The target is a tail protein from a viral metagenome, possibly a single domain of it.

Target sequence: MGKINVAHPDLVGGAVTALHSHAGGGGGLVSYYAESPGDDSSNSTSWQTKLSLLVEEAGDYLVQWTYELRGSSTTYHRRSRVVHASFGETELANAQMEPRDNAPVEWMACSGFRKVALAVNDTIRIDYCSENATGTAYIRYAAICIIKL

Starting antibody Fv, with VH and VL each numbered sequentially: VH: EVQLQESGPSLVKPSQTLSLTCSVTGDSISSDLRSWIRKFPGNKLEYMGYIYLNGQTFYHPSLKSRISITRDTSKNQHYLQLSSVTTEDTATYYCANNGLRYWGEGTLVTVSA VL: DIVLTQSPATLSVTPGDSVSLSCRASQSISKYLHWYQQKSHESPRLLIKYADELQSGIPSRFSGSGSGTDFTLSINSVETEDFGMYFCQQSDAGSLTFGGGTKLEIK

In silico complex, binder last:
């Protein structure tokens, strides 16, 4: 699995970013990208945001995401979701991962895509949490790419 | 249930800084962007700007030299500061969430000598 | 900024009348147009999102239509609680902008 390069100046600490838009005047593709490749963790049972992408131009988008998730325990699930936040929250994906009996610390990949109508100031988020505060959820290599259709 | 409440002085003298607080319950301000809107006498609404979860801000160009939006995630509050006010800044000020679905009750701020 | 022009500025009606409120955008905003109601001494309340999607909890006598530059909020058989200000708001591009409002008042 390849890493996504984060050298672009529009990337902001892995939380929220956008690449330069290839606006229609040049015939280019309009897209936005954000990533948070580093390891983060939480023992919170409340959703913690790993990565959020702010939408700056309205339209129909192909929304794509990827991340890796693991836990610290063989007992408690680690949870993740992908959310479109607008007038409310719509879950685009929800994953609850049971710990592996013999490899509780191994990373498991999560990825997917959806077609979504997005408005200015909408966000796409990757959230994670632990099922129980005595367990820790870990997340890395998070990225969101949206492409205007 | 998400609830937003504005607080701060209702009277500000010209040339001073207007400072308002938005207190949020039922939602975390660190998971989304938080907006300020004002309504002038005569019912004109103006979107003033936002603060995003990473601290990034957007300000309406007409206010950019005078506005500051900040937050304190530990208090679940976000703040508006508008410097060098004039009587033209008299308005009802609202805080809102990113989609403007949830608005605070609004607070009238009068700028007068 | 995208300018939203609402008309009429004031609409005087009797309860039971059906009415239409107009919002015209200075450029195409596709379906990224939303409608709010604001009664005296209250905050704005979302009625319609994305031109024609009725917000949960809003009575079915409210409906929206339009795309591009011309949008309409319709109220079928106005009730006494419907009197107040109505605003349109766009989220297509730039800073979010609002229309100047239409006052719906009792005749």
């Amino acid at each position: 699995m390849g890493k996504i390069n984060v050298a672009h100046p529009d990337l902001v600490g892995g939380a929220v970013t956008a690449l330069h838009s290839h606006a229609g005047g040049g015939g280019g593709l309009v897209s936005y990208y954000a990533e948070s490749p580093g390891d983060d963790s939480s023992n919170s049972t409340s959703w913690q945001t790993k990565l959020s992408l702010l939408v700056e131009e309205a339209g129909d988008y192909l929304v794509q995401w990827t991340y890796e998730l693991r836990g610290s325990s063989t007992t408690y699930h680690r949870r993740s979701r992908v959310v479109h936040a607008s007038f409310g929250e719509t879950e685009l994906a929800n994953a609850q991962m049971e710990p592996r009996d013999n490899a509780p610390v191994e990373w498991m990949a999560c990825s997917g895509f959806r077609k979504v109508a997005l408005a200015v100031n909408d966000t796409i988020r990757i959230d994670y949490c632990s099922e129980n505060a005595t367990g820790t959820a870990y997340i890395r290599y998070a990225a969101i790419c949206i492409i205007k259709l | 249930e998400v609830q937003l409440q504005e607080s701060g002085p209702s009277l500000v003298k010209p040339s001073q800084t207007l400072s308002l607080t938005c207190s949020v319950t039922g939602d975390s301000i660190s998971s989304d962007l938080r907006s300020w809107i004002r309504k002038f006498p005569g019912n004109k609404l103006e979107y003033m700007g936002y603060i995003y979860l990473n601290g990034q801000t957007f300000y309406h160009p007409s206010l950019k030299s005078r506005i500051s939006i900040t937050r304190d995630t530990s208090k679940n509050q976000h703040y508006l500061q508008l410097s060098s006010v004039t009587t033209e800044d008299t308005a009802t000020y609202y805080c809102a969430n990113n989609g403007l679905r949830y608005w605070g009750e609004g607070t009238l701020v009068t700028v007068s000598a | 900024d995208i300018v939203l022009t609402q008309s009429p500025a004031t609409l005087s009606v009797t309860p039971g009348d059906s009415v239409s409120l107009s919002c015209r955008a200075s450029q195409s905003i596709s379906k990224y147009l939303h409608w709010y109601q604001q009664k005296s001494h209250e905050s704005p309340r979302l009625l319609i999102k994305y031109a024609d999607e009725l917000q949960s909890g809003i009575p079915s006598r409210f409906s929206g239509s339009g795309s591009g530059t011309d949008f309409t909020l319709s109220i079928n058989s106005v009730e006494t609680e419907d009197f107040g200000m109505y605003f349109c708001q766009q989220s297509d591009a730039g800073s979010l902008t609002f229309g100047g409002g239409t006052k719906l008042e009792i005749k």

All structures and binding outcomes here are computed predictions, and none has been measured experimentally.

The first step changes VL aspartate 92 to glycine and VL leucine 96 to phenylalanine. Asp92 shares a backbone hydrogen bond with target Ala58, and Leu96 rests against target Val120. Computed binding is essentially unchanged, so neither replacement is kept. Phe96 extends to target Asn121, perhaps offsetting the loss of the Ala58 bond and of one between VH Tyr47 and Asn121.

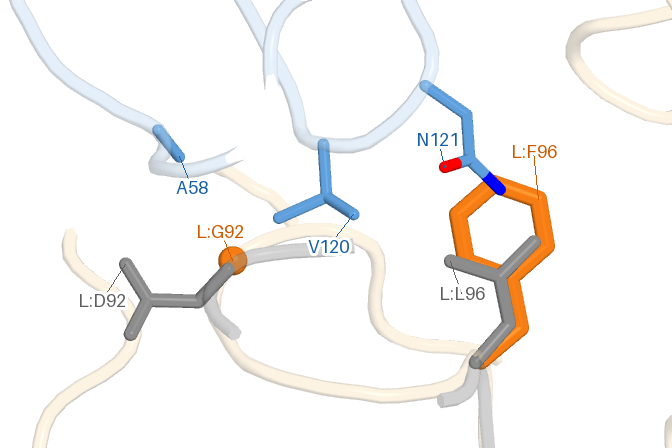
VL leucine 96 to phenylalanine and aspartate 92 to glycine, with old side chains gray, new ones orange, and target Ala58, Val120 and Asn121 blue. Dashes in these pictures mark polar contacts in a single prediction; the text counts only contacts that most of the models share.

Step two changes VH asparagine 98 to glutamine. The asparagine hydrogen-bonds to the target backbone at Ala85 and Asn121. Predicted affinity rises, and this variant becomes the parent sequence. Gln98 keeps the Asn121 bond and lies against target Ala85 and Ser86, suggesting that the longer amide fills this site better.

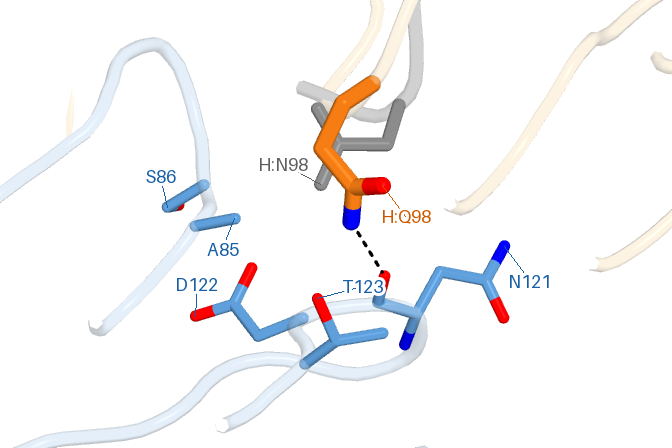
VH asparagine 98 to glutamine, near target Ala85, Ser86 and Asn121.

Step three combines VH arginine 34 to tryptophan with VH arginine 101 to leucine. Arg34 has no stable target contact, while Arg101 touches target Phe87 and bonds to its backbone. The pair is predicted to boost binding and is carried forward. Trp34 also makes no lasting contact, and Leu101 meets Phe87 without the hydrogen bond. Leucine plausibly suits that nonpolar ring, but either replacement could be responsible.

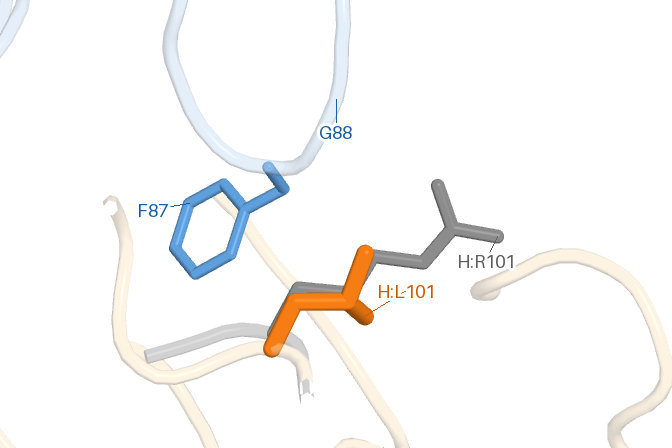
VH arginine 101 to leucine, beside target Phe87 and Gly88.

Next comes VL tyrosine 32 to tryptophan. The tyrosine covers target Ala58, Gly59, Leu118 and Ala119 and hydrogen-bonds to the Gly59 backbone. Predicted affinity holds steady, and the parent sequence stands. The larger ring adds target Ala117 but gives up the bond, apparently an even trade.

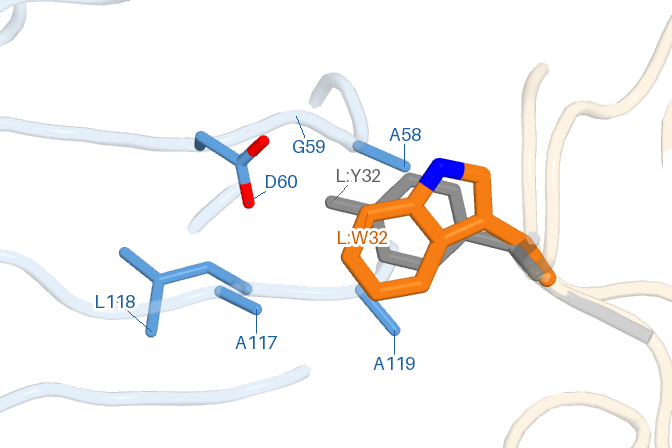
VL tyrosine 32 to tryptophan, with target Gly59, Ala117 and Ala119.

Step five changes VL lysine 49 to isoleucine, at a framework position touching target Phe87. By the model, the variant is about as likely to bind, and lysine stays. Ile49 still meets Phe87, presumably substituting for lysine's hydrocarbon stem, while VL Tyr50 loses its bond to target Ser86.

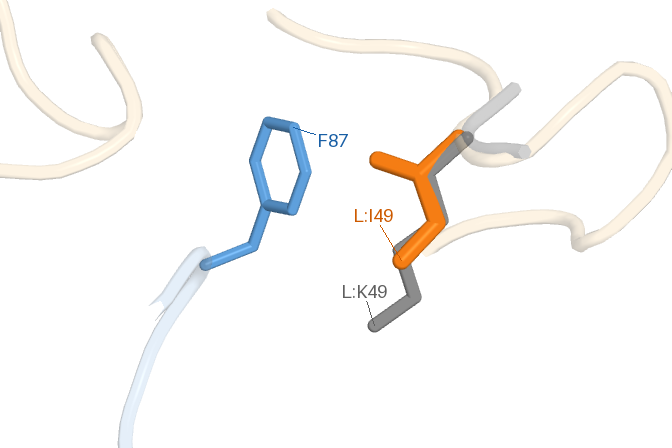
VL lysine 49 to isoleucine, beside target Phe87.

The sixth step is VH glutamine 56 to lysine, where the glutamine only grazes target Leu54. Computed binding stays level, and the replacement is dropped. Lys56 leans on Leu54 and forms a salt bridge with target Glu56, which may only repay the cost of removing water from the charges.

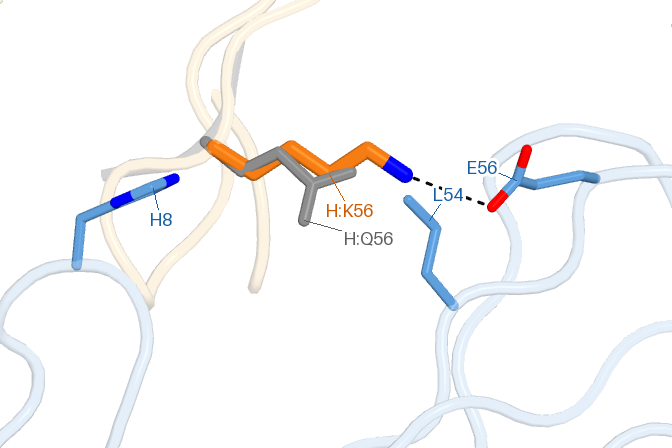
VH glutamine 56 to lysine, near target Leu54 and Glu56.

Step seven changes VH asparagine 54 to tyrosine, VL aspartate 92 to alanine and VL glycine 94 to asparagine. Asn54 lacks a stable contact, Asp92 touches target Ala58 and shares a backbone bond with it, and Gly94 skims target Val120. The variant is predicted to bind more tightly and becomes the parent sequence. Tyr54 lies against target Val6 and Ser52, bonding to the Ser52 backbone. Asn94 contacts Val120 and hydrogen-bonds to target Asn121, while Ala92 loses the Ala58 bond. The new contacts probably outweigh the losses, though the individual contributions cannot be separated.

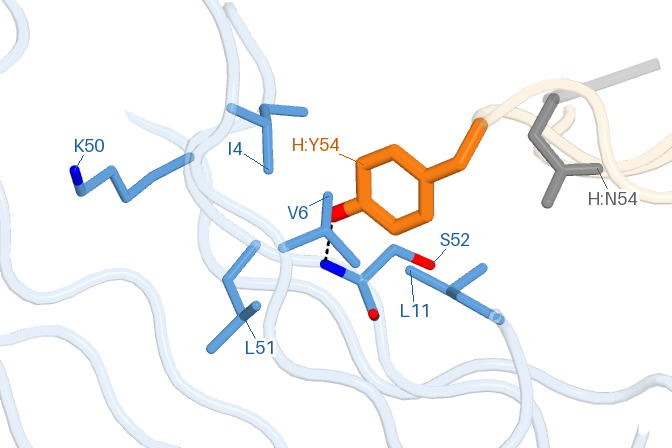
VH asparagine 54 to tyrosine, with target Val6 and Ser52.

Step eight is VL tyrosine 50 to isoleucine. The tyrosine hydrogen-bonds to target Ser86 and Asp122 and touches target Phe87. Predicted affinity hardly moves, and tyrosine is retained. Ile50 makes no lasting target contact, so the contacts do not explain this tolerance.

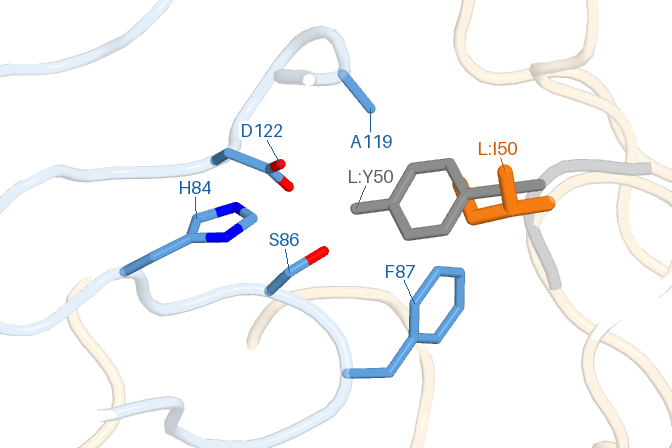
VL tyrosine 50 to isoleucine, near target Ser86, Phe87 and Asp122.

The ninth step changes VH leucine 33 to tryptophan. The leucine sits against target Leu54 and Asn121. Computed binding goes down sharply, so leucine stays. Trp33 bonds to the Asn121 backbone but leaves Leu54, and VH Gln98 loses its own bond to that backbone. The bulky ring probably crowds this site.

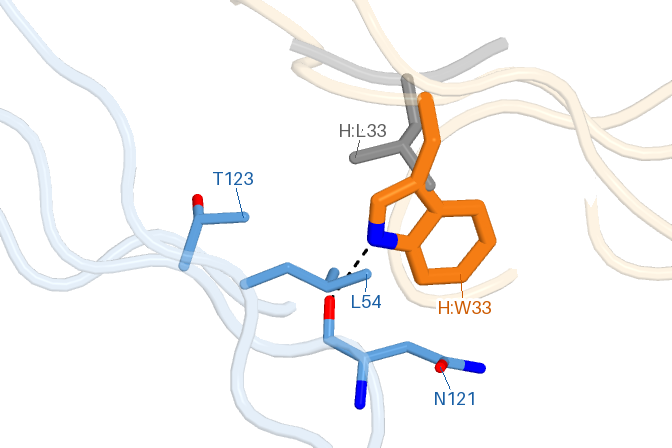
VH leucine 33 to tryptophan, with target Leu54, Asn121 and Thr123.

Step ten pairs VH glutamine 98 to leucine with VL serine 91 to valine. In the current parent sequence, Gln98 hydrogen-bonds to target Thr123 and to the target backbone at Ala85 and Asn121. Ser91 shares a backbone bond with target Val120. The pair is predicted to diminish binding and is discarded. Val91 preserves its bond, whereas Leu98 merely brushes target Phe87 and Gly88. Losing the amide's hydrogen bonds is a likely cause, although valine may contribute.

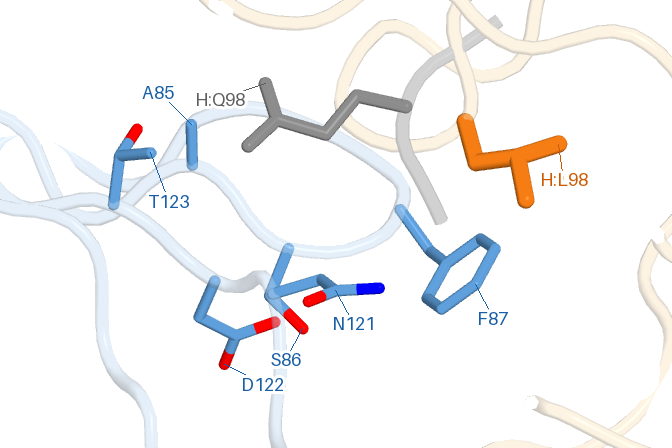
VH glutamine 98 to leucine, near target Ala85, Asn121 and Thr123.

Step eleven changes VH aspartate 32 to asparagine and VH tyrosine 52 to leucine. Asp32 forms a salt bridge with target Arg125 and hydrogen-bonds to target Ser52 and Thr123. Tyr52 bonds to target Ser52 and Leu54 and rests on both and on Thr123. Predicted affinity falls, and neither replacement is kept. Asn32 scarcely reaches the target, and Leu52 retains only nonpolar contact with Leu54. The lost charge, the lost phenol ring or both could account for the decline.

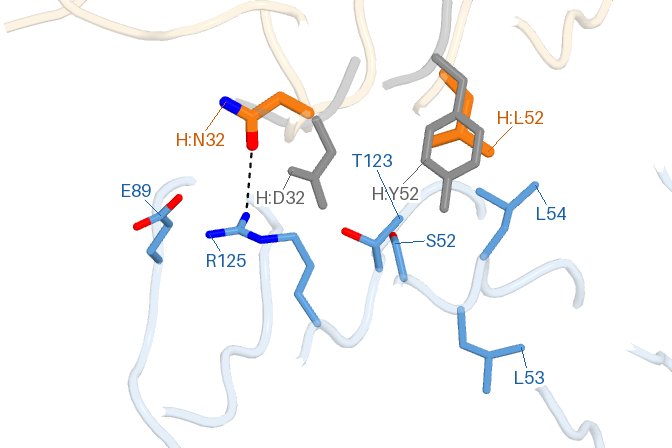
VH tyrosine 52 to leucine and aspartate 32 to asparagine, with target Ser52, Leu54, Thr123 and Arg125.

Step twelve combines VH aspartate 32 to tyrosine with VH glycine 99 to methionine. Asp32 engages target Ser52, Thr123 and Arg125, while Gly99 grazes target Ser86 and Phe87. By the model, this variant is less likely to bind, and it is set aside. Tyr32 bonds to target Thr49 and touches Arg125 without a salt bridge. Met99 contacts target Ser86, Phe87 and Asn121, but VH Gln98 loses its Thr123 bond. The added packing seems not to repay the lost polar interactions.

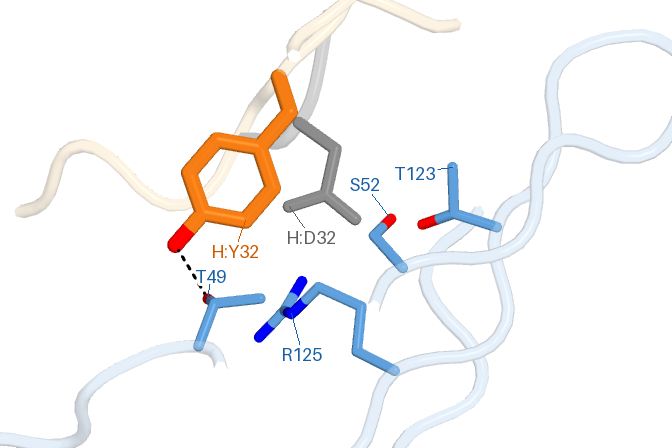
VH aspartate 32 to tyrosine, near target Thr49, Thr123 and Arg125.

Step thirteen changes VH tyrosine 50 to arginine, VH tyrosine 54 to glutamate and VH glutamine 98 to glycine. Tyr50 touches target Leu54 and Asn121, Tyr54 covers target Val6 and Ser52, and Gln98 bonds to target Ala85, Asn121 and Thr123. The variant is predicted to bind far more weakly and is dropped. Arg50 pairs with target Glu56 and bonds to Asn121, but Glu54 and Gly98 make almost no contact, and VH Asp32 loses its salt bridge. The losses probably accumulate across these positions.

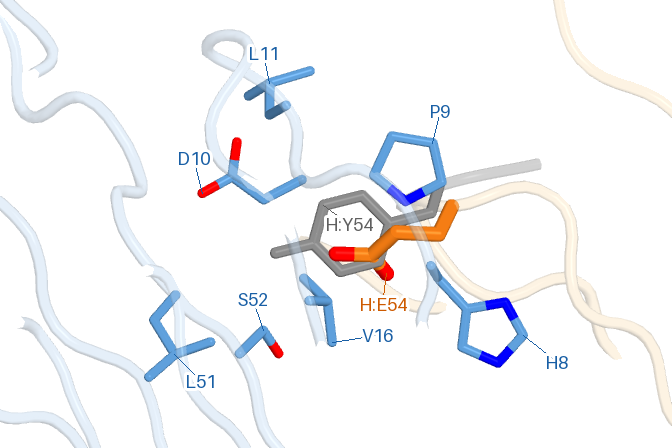
VH tyrosine 54 to glutamate, with target His8 and Ser52.

Step fourteen changes VH aspartate 32 to tryptophan, VL serine 91 to tyrosine and VL alanine 92 to leucine. Asp32 holds target Ser52, Thr123 and Arg125, Ser91 bonds to the target Val120 backbone, and Ala92 brushes target Ala58 and Val120. Predicted affinity falls steeply, leaving the parent sequence in place. The antibody cannot be placed reliably on the target, so crowding by the larger side chains is only a conjecture.

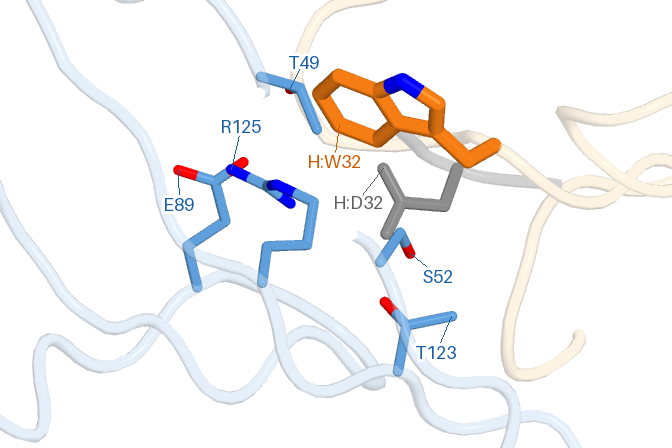
VH aspartate 32 to tryptophan, with target Ser52, Thr123 and Arg125.

Step fifteen changes VL lysine 49 to arginine, where the lysine rests on target Phe87. Computed binding is about the same, and lysine is retained. Arg49 keeps that contact, as isoleucine does, suggesting that charge matters little here.

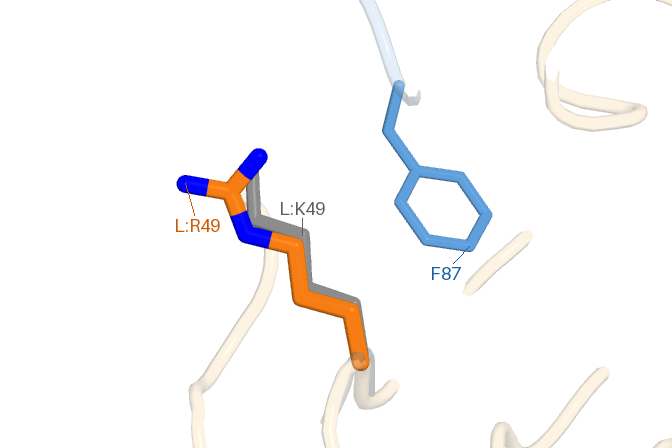
VL lysine 49 to arginine, beside target Phe87.

The best design comes from step seven and is predicted to bind far more tightly than the starting antibody, with a confidently modelled interface. It carries VH Trp34, Tyr54, Gln98 and Leu101, together with VL Ala92 and Asn94.

Final sequence: VH: EVQLQESGPSLVKPSQTLSLTCSVTGDSISSDLWSWIRKFPGNKLEYMGYIYLYGQTFYHPSLKSRISITRDTSKNQHYLQLSSVTTEDTATYYCANQGLLYWGEGTLVTVSA VL: DIVLTQSPATLSVTPGDSVSLSCRASQSISKYLHWYQQKSHESPRLLIKYADELQSGIPSRFSGSGSGTDFTLSINSVETEDFGMYFCQQSAANSLTFGGGTKLEIK

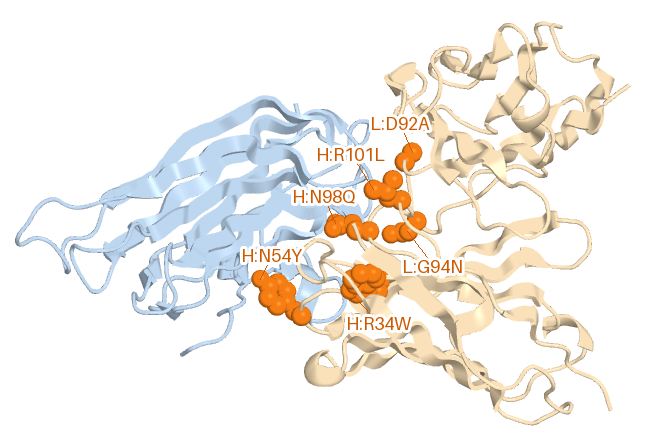
The final complex, with the target pale blue, the antibody pale orange and side chains that differ from the start as orange spheres.

The predictions favor a binder that combines hydrogen bonds to this target's strands with close packing around them. In VH, this means aspartate at 32 facing target Arg125, tyrosines at 50, 52 and 54 along target Leu54 and Ser52, and a long amide at 98 reaching target Ala85, Asn121 and Thr123. A moderately sized hydrophobic residue suits VH 33. The preferences at VH 33 and 98 are supported by single replacements, while the others are inferred from combinations.

Target Phe87 is met by VH Leu101 and by VL His34, Leu46, Lys49 and Tyr50, although VL 49 and 50 tolerate the changes tried. VL 32 accepts tyrosine or tryptophan, and VL Ser91 and Asn94 engage the target at Val120 and Asn121. The predictions disfavor tryptophan at VH 33, along with combinations that remove the VH Asp32 charge or the VH Gln98 amide, and they show no clear reward for a salt bridge to target Glu56.